The starting design is a nanobody that meets its target, a 2Fe-2S iron-sulfur cluster-binding protein from Bacillaceae, through all three CDR loops. Every structure and binding effect here is a prediction from computer-generated models, and none has been measured.

Nanobody: QVQLVESGGGLVQPGGSLRLSCAASGFTDSIYTMGWFRQDPGKEREFVAALNWDYGVTAYADSVKGRFTISRDNAKNTLYLQMNNPKPEDTAVYYCARTEGGGGFGRLGAYDYWGQGTQVTVSS

Target: MKKDASARKDSFPSAPIEKKKPQKRPMKSVRPDVKNQRIVLSQKGNKYYVQPEKGKVLLDAALKQSQDVDYKCRKGTCGKCAVTVESGKDWLMPPSEREQSRLKEQVNKGVRLACQAVTR

Here is the predicted structure of the unmutated complex.
């Protein structure tokens, strides 16, 4: 089935916000609301804006998008990649066991390990 | 002893080119960010460009985008800044810097190690 080209744009270089377009038939490919698919993180008083890339590790997506989140081990053990998710948490898979073990109660306060968190 | 040594500074004419080098030695970690900052007398150091060694991702200050290129030679553990089409406002002392881990691109306070600097003067 061929789809209209009302595709979402701005997938990676920036994080614009856009309302979802009306749809009357099945759609595949990039959606117009990709601009509303933005995860806002904070770390050490700095804010970072990451467009989710389905299945990607949050840290990898952030760095690919020039959001220079601090990290070191990338194994979920050192904690240097800990970030607070200010908005967009629904774009992240639930915290992993590694994240829950390392962060404990901080997970309930919206803290994630960027090197372990996976985008939906 | 860890060390960052800049070289390649000097006098350059507007529209010319110059390449700065920063040799890193004594470091044992392989995950880090390196960058270039510059400073006019009496001002704070200003971000120029950075490279994440682990991911190969680069960032540039808006004022140098399209004119300067950051690169590396892994075998020599050396960072470069290719300065094309320099302008008089690019005149400054250029410093090489390195973080103790990944991240930190344009954030001055994230850099843990600094070189002594090399002067670049763009004639008017």
């Amino acid at each position: 089935m061929k789809k209209d080209a009302s595709a979402r744009k701005d997938s990676f270089p920036s994080a614009p916000i856009e309302k979802k377009k009306p749809q009357k038939r099945p759609m595949k490919s990039v959606r117009p609301d990709v601009k509303n698919q933005r995860i806002v993180l904070s770390q050490k008083g700095n804010k970072y804006y990451v467009q989710p890339e389905k299945g990607k590790v949050l840290l990898d997506a952030a760095l690919k998008q020039s959001q220079d989140v601090d990290y070191k081990c990338r194994k979920g053990t050192c904690g240097k990649c800990a970030v607070t998710v200010e908005s967009g948490k629904d774009w992240l898979m639930p915290p992993s066991e590694r994240e829950q073990s390392r962060l404990k109660e901080q997970v309930n306060k919206g803290v994630r390990l960027a090197c372990q968190a996976v985008t939906r | 002893q860890v060390q960052l040594v800049e070289s390649g500074g000097g006098l350059v004419q507007p529209g010319g080119s110059l390449r700065l080098s920063c040799a890193a030695s004594g470091f044992t970690d392989s995950i880090y960010t390196m960058g270039w900052f510059r400073q006019d007398p009496g001002k704070e150091r200003e971000f120029v460009a950075a490279l994440n060694w682990d991911y190969g991702v680069t960032a540039y200050a808006d004022s140098v985008k399209g004119r300067f290129t950051i690169s590396r030679d892994n075998a020599k553990n050396t960072l470069y800044l290719q300065m094309n089409n320099p302008k008089p406002e690019d005149t400054a002392v250029y410093y090489c810097a390195r973080t103790e881990g990944g991240g930190g691109f344009g954030r001055l306070g994230a850099y843990d190690y600094w070189g002594q600097g090399t002067q670049v003067t763009v004639s008017s």

Residues are numbered sequentially along each chain, not by an antibody scheme. In CDR1, D29 forms a salt bridge with target K72, and I31 rests against target Y71. In CDR2, N52 and D54 hydrogen-bond to Y71, D54 pairs with target R74, and Y55 lies across target D60, L63 and Y71 while hydrogen-bonding to D60 and R74. In CDR3, the backbone of G102, G104 and F105 bonds to the target loop from D68 to Y71, and R107 reaches target N46, Y48, D68 and D70. Each round mutates the working design, the best nanobody so far.

V57I would impair recognition of the target. True? Not true; predicted recognition stays about steady. In CDR2, valine only grazes target L63 and S66, whereas the larger isoleucine packs against L63 in the target helix. The pose shifts and the backbone of binder E100 bonds to target K80, but with no clear benefit the mutation is set aside.

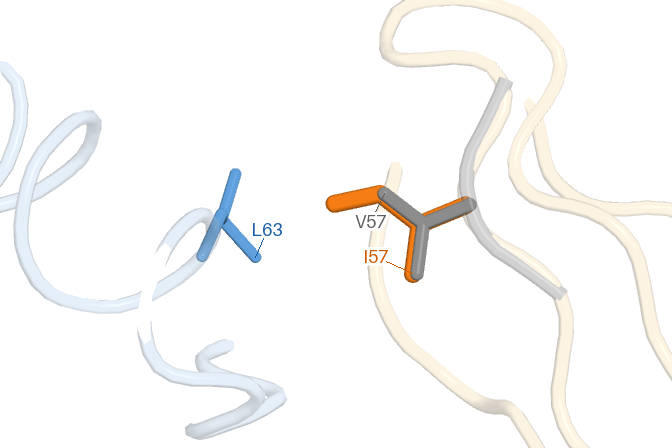
V57I beside target L63, with the old binder laid onto the new pose, the old side chain gray, the new one orange and the target blue. Dashes in these pictures mark polar contacts in a single prediction; the text counts only contacts that most of the models share.

What does N52F do to recognition? Predicted recognition suffers badly, and no reliable pose emerges. Phenylalanine cannot make asparagine's hydrogen bond to target Y71, and its ring may crowd the site. The working design keeps N52.

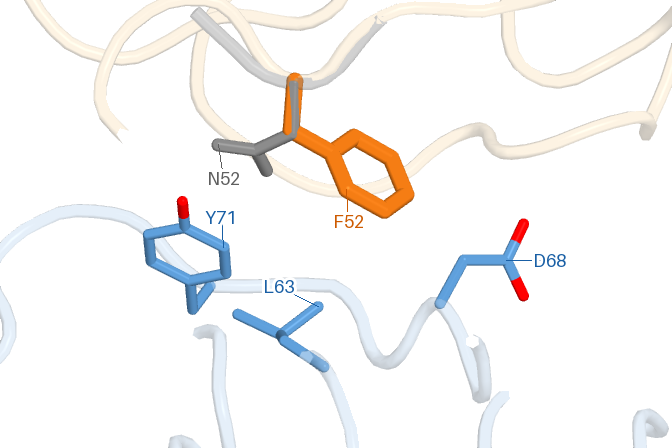
N52F laid onto the earlier pose, near target L63, D68 and Y71.

How would you characterise binding after D54N, Y55D and T58S? It is predicted to be severely impaired, with no dependable pose, so all are dropped. D54N removes the charge that pairs with target R74, and Y55D puts an acid where a ring lay against target D60 and L63. Either could be costly, while T58 had no lasting contact to lose.

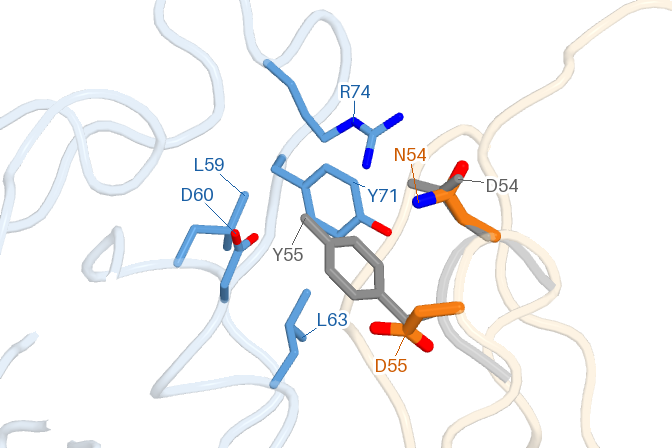
Y55D and D54N laid onto the earlier pose, among target D60, L63, Y71 and R74.

What is the verdict on V57I, G106Y and G109N? Favourable: predicted binding improves, and all three enter the working design. In a shifted pose, I57 packs against target L63 and K64. In CDR3, Y106 merely brushes target S66 and D68, much as glycine brushed D68, and position 109 stays out of contact. V57I alone was neutral, so the gain presumably needs at least one of its companions.

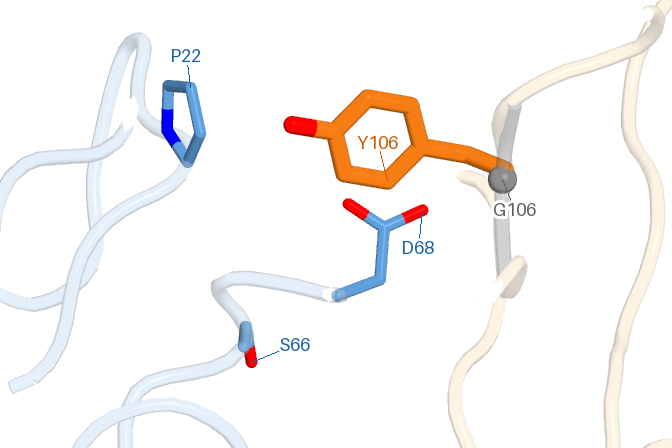
G106Y near target S66 and D68, with the old binder laid onto the new pose.

Do D54Q and Y55F sacrifice binding strength? Yes, predicted strength falls sharply and no convincing pose is found, so neither is kept. Glutamine lacks the charge for the salt bridge to target R74. Phenylalanine keeps the ring but lacks the hydroxyl suited to bonding with target D60 and R74. The two costs cannot be separated.

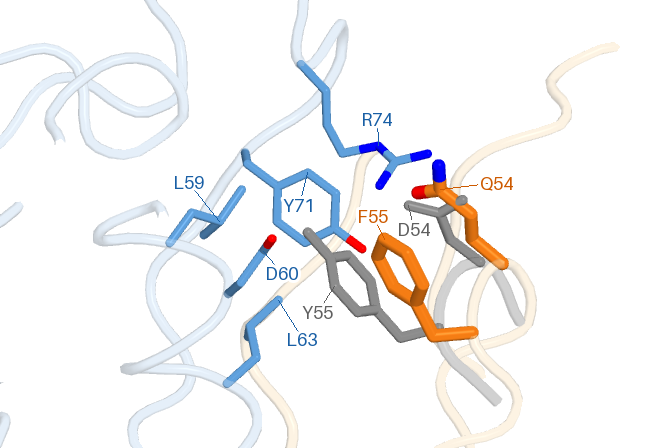
Y55F and D54Q laid onto the earlier pose, among target D60, L63, Y71 and R74.

Y32F would impair recognition of the target. True? Not true; predicted recognition hardly moves. Neither ring at this CDR1 position makes steady contact with the target. The pose shifts and binder I57 loses its packing against target K64. The working design keeps Y32.

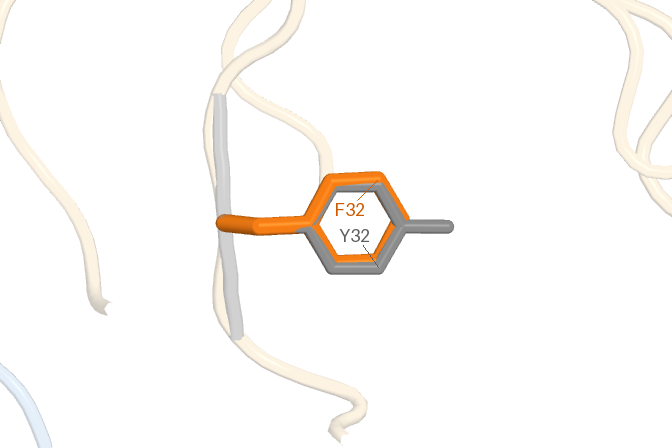
Y32F with the old binder laid onto the new pose and no target residue close enough to draw.

How do D54E, Y55R and G103A affect recognition? Predicted recognition suffers greatly, leaving no trustworthy pose, and the set is discarded. Glutamate keeps the charge at 54, but arginine replaces the ring at 55 with a positive charge near target R74. Alanine adds bulk where G103 skims the target loop from D68 to Y71. Repulsion and crowding are both plausible causes.

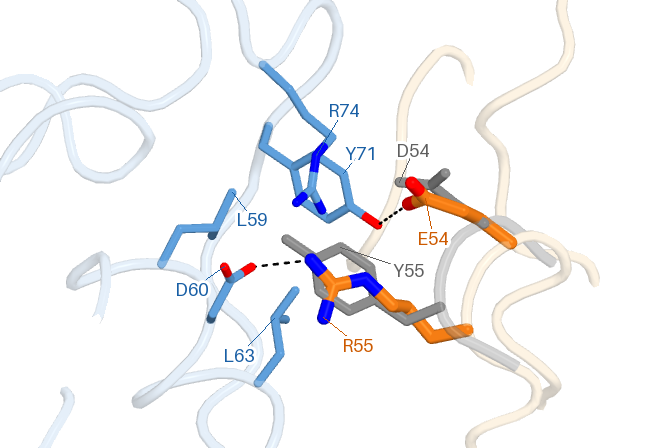
Y55R and D54E with target D60, L63, Y71 and R74.

How would you characterise binding after Y55L, I57V and D112K? It is predicted to be impaired, and none is carried forward. Leucine still packs against target L63 and R74, but loses tyrosine's hydrogen bonds and its packing against D60 and Y71. V57 only grazes target L63 and K64, and position 112 has no steady contact either way. As the pose shifts, binder I31 and D54 gain packing against target K72 and Y71 respectively, apparently too little to offset the thinner CDR2 contact.

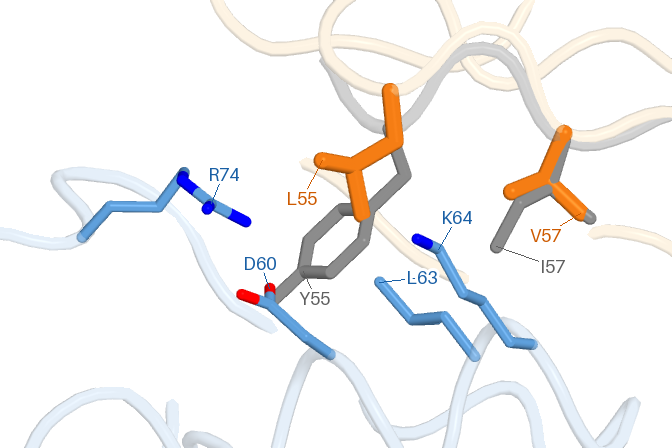
Y55L and I57V near target D60, L63, K64 and R74, with the old binder laid onto the new pose.

What is the verdict on N52D and A110S? Favourable: predicted binding improves, and both join the working design. D52 keeps the hydrogen bond to target Y71 and now packs against it too, while S110, like alanine, only brushes target D70. The pose shifts, and in CDR3 G104 gains a backbone bond to target D70, F105 packs against L63 and R107 against N46, though R107 loses its bond to the D68 backbone. This round alone cannot divide the credit.

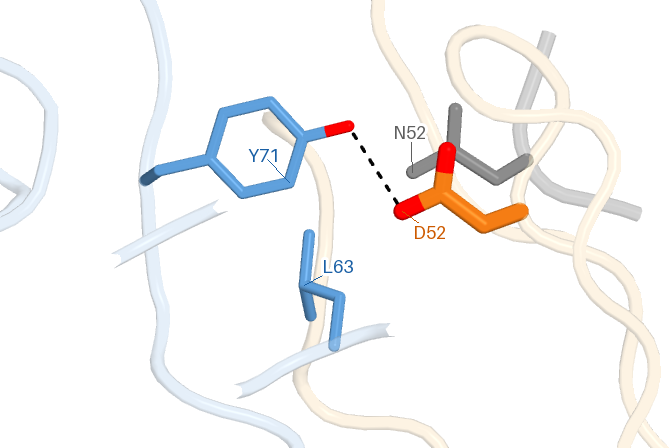
N52D with target L63 and Y71.

Do G104S and R107I sacrifice binding strength? Yes, the predicted loss is large, with no reliable pose, and both are rejected. Isoleucine cannot reproduce arginine's salt bridges to target D68 and D70 or its hydrogen bond to Y48. Serine may also disturb the backbone shape that lets G104 bond to those same aspartates.

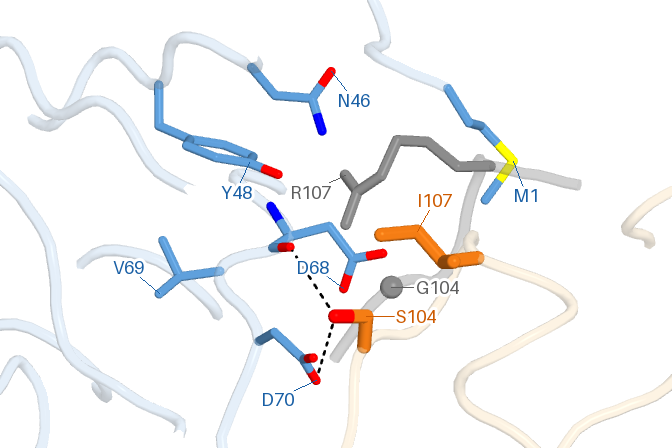
R107I and G104S with target N46, Y48, D68, V69 and D70.

Y32F, tried on the present working design, would impair recognition. True? Not true; predicted recognition improves, and F32 is adopted. The pose shifts, but position 32 still has no steady target contact, so the contacts do not explain the gain. The same mutation was neutral before N52D and A110S, so its effect may depend on the surrounding sequence.

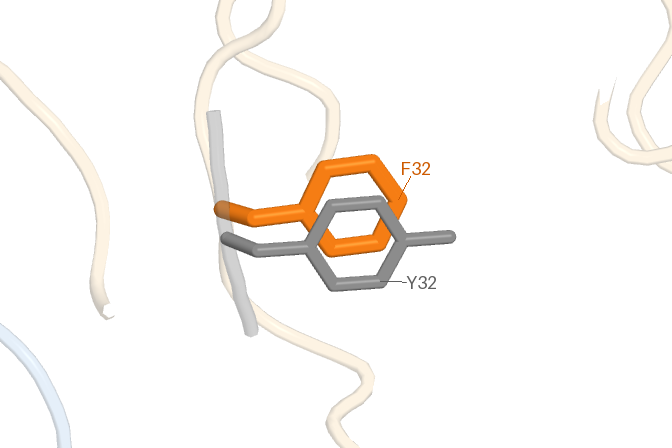
Y32F, with no target residue close enough to draw.

What does D54E alone do to recognition? Predicted recognition looks essentially the same, so D54 stays. Glutamate gives up the hydrogen bond to target Y71 but still packs there, keeps the salt bridge to target R74 and adds packing against it. In the shifted pose, binder Y55 gains a hydrogen bond to R74. This tolerance suggests that Y55R or G103A drove the earlier loss involving D54E.

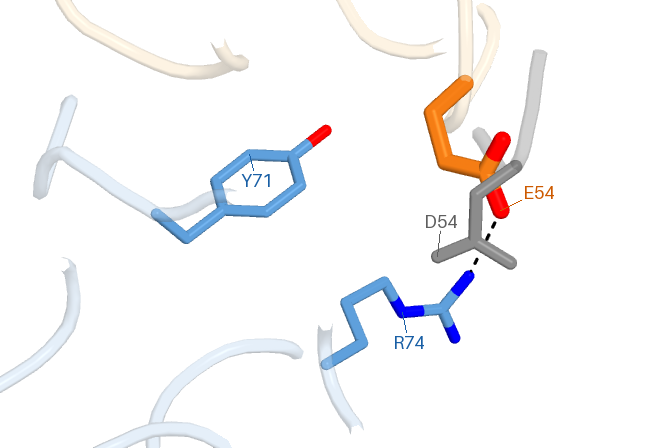
D54E with target Y71 and R74.

How would you characterise binding after D52L, S110Y and Y111Q? It is predicted to be severely impaired, with a different pose, and the set is dropped. Leucine leaves target Y71 and packs against L63 instead. Neither Y110 nor Q111 makes steady contact. Losing the polar link to Y71 is a likely cause, as with N52F, though the other mutations may contribute.

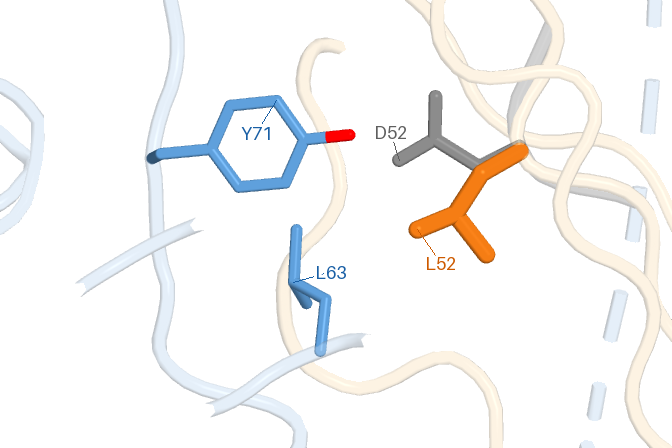
D52L near target L63 and Y71, with the old binder laid onto the new pose.

What is the verdict on D52N? Unfavourable, with much weaker predicted binding, so D52 stays. Asparagine still hydrogen-bonds to target Y71 but no longer packs against it, and binder R107 regains its bond to the target D68 backbone as the pose shifts. This isolated reversal shows that the predictions favour aspartate here. A charged acceptor may hold Y71 more firmly, although the contact changes look small for so large a loss.

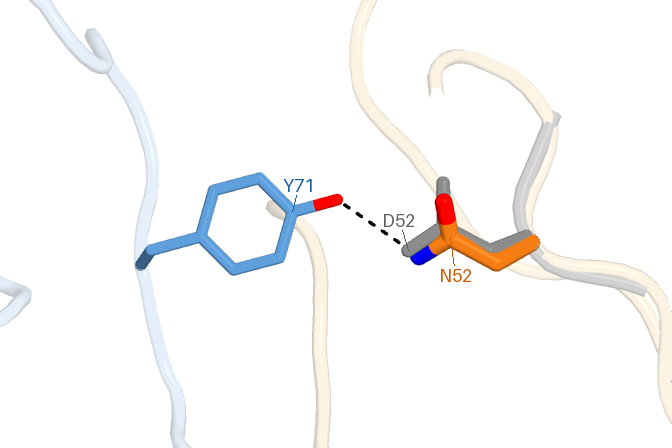
D52N beside target Y71, with the old binder laid onto the new pose.

Do D29S, D52N and N109S sacrifice binding strength? Yes, predicted strength drops steeply, and none is kept. N52 again bonds to target Y71 without packing. Position 29 no longer has a steady contact, nor does 109, whichever residue is present. In the shifted pose, binder I31 packs against target R74 and E100 pairs with K72, while the backbone bonds from E100 to target K80 and Y106 to target D68 disappear. D52N could account for the loss by itself.

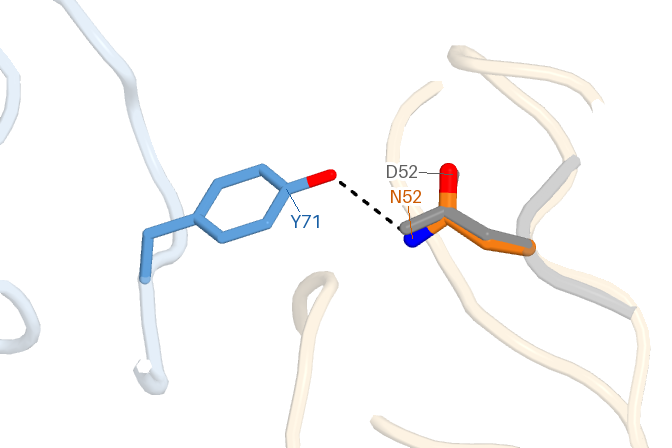
D52N, made alongside D29S and N109S, beside target Y71, with the old binder laid onto the new pose.

R107H would impair recognition of the target. True? True, predicted recognition is impaired, and R107 stays. Arginine packs against target N46, hydrogen-bonds to Y48 and forms salt bridges with D68 and D70. Histidine, shorter and mostly uncharged, only grazes N46, Y48 and D68 in a shifted pose, suggesting that this acidic patch needs reach and positive charge.

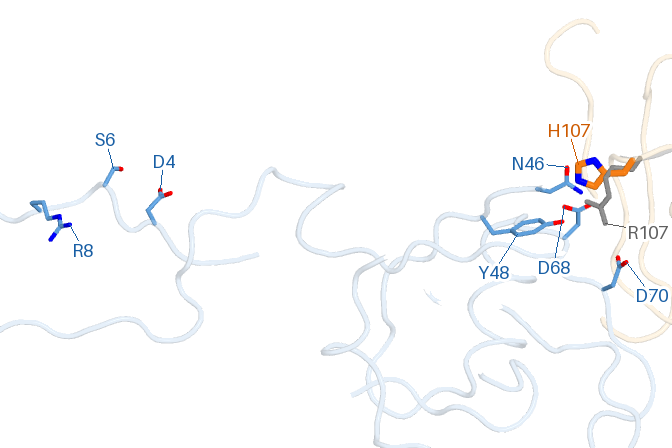
R107H with target N46, Y48, D68 and D70.

The best design overall carries Y32F, N52D, V57I, G106Y, G109N and A110S. It is predicted to bind far better than the start, with a confidently modelled interface.

Final design: QVQLVESGGGLVQPGGSLRLSCAASGFTDSIFTMGWFRQDPGKEREFVAALDWDYGITAYADSVKGRFTISRDNAKNTLYLQMNNPKPEDTAVYYCARTEGGGGFYRLNSYDYWGQGTQVTVSS

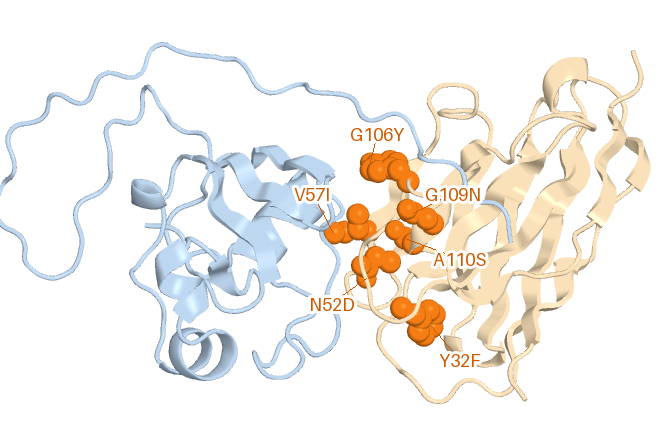
The whole final complex, with the target pale blue, the binder pale orange and the side chains that differ from the start as orange spheres.

The predictions favour a binder that surrounds target Y71 and follows the loop leading to it. In CDR2, that means aspartate at 52 to bond with and pack against Y71, and either acid at 54 to pair with target R74. Tyrosine at 55 spans target D60, L63, Y71 and R74; every variant replacing it fares worse, although it is never mutated alone. Isoleucine at 57 adds hydrophobic contact with target L63 but brings no clear gain by itself.

In CDR3, the predictions favour keeping the glycine-rich stretch whose backbone bonds to target D68, D70 and Y71, with F105 against target L63 and D68, and arginine at 107 for the two aspartates and Y48. F32 also helps in the final background, for reasons the contacts leave open. They argue against neutral or bulky hydrophobic residues at 52 and against a shorter, uncharged side chain at 107. Less certainly, since these mutations come only in combinations, they discourage removing the charge at 54, replacing Y55 or adding side chains at 103 and 104.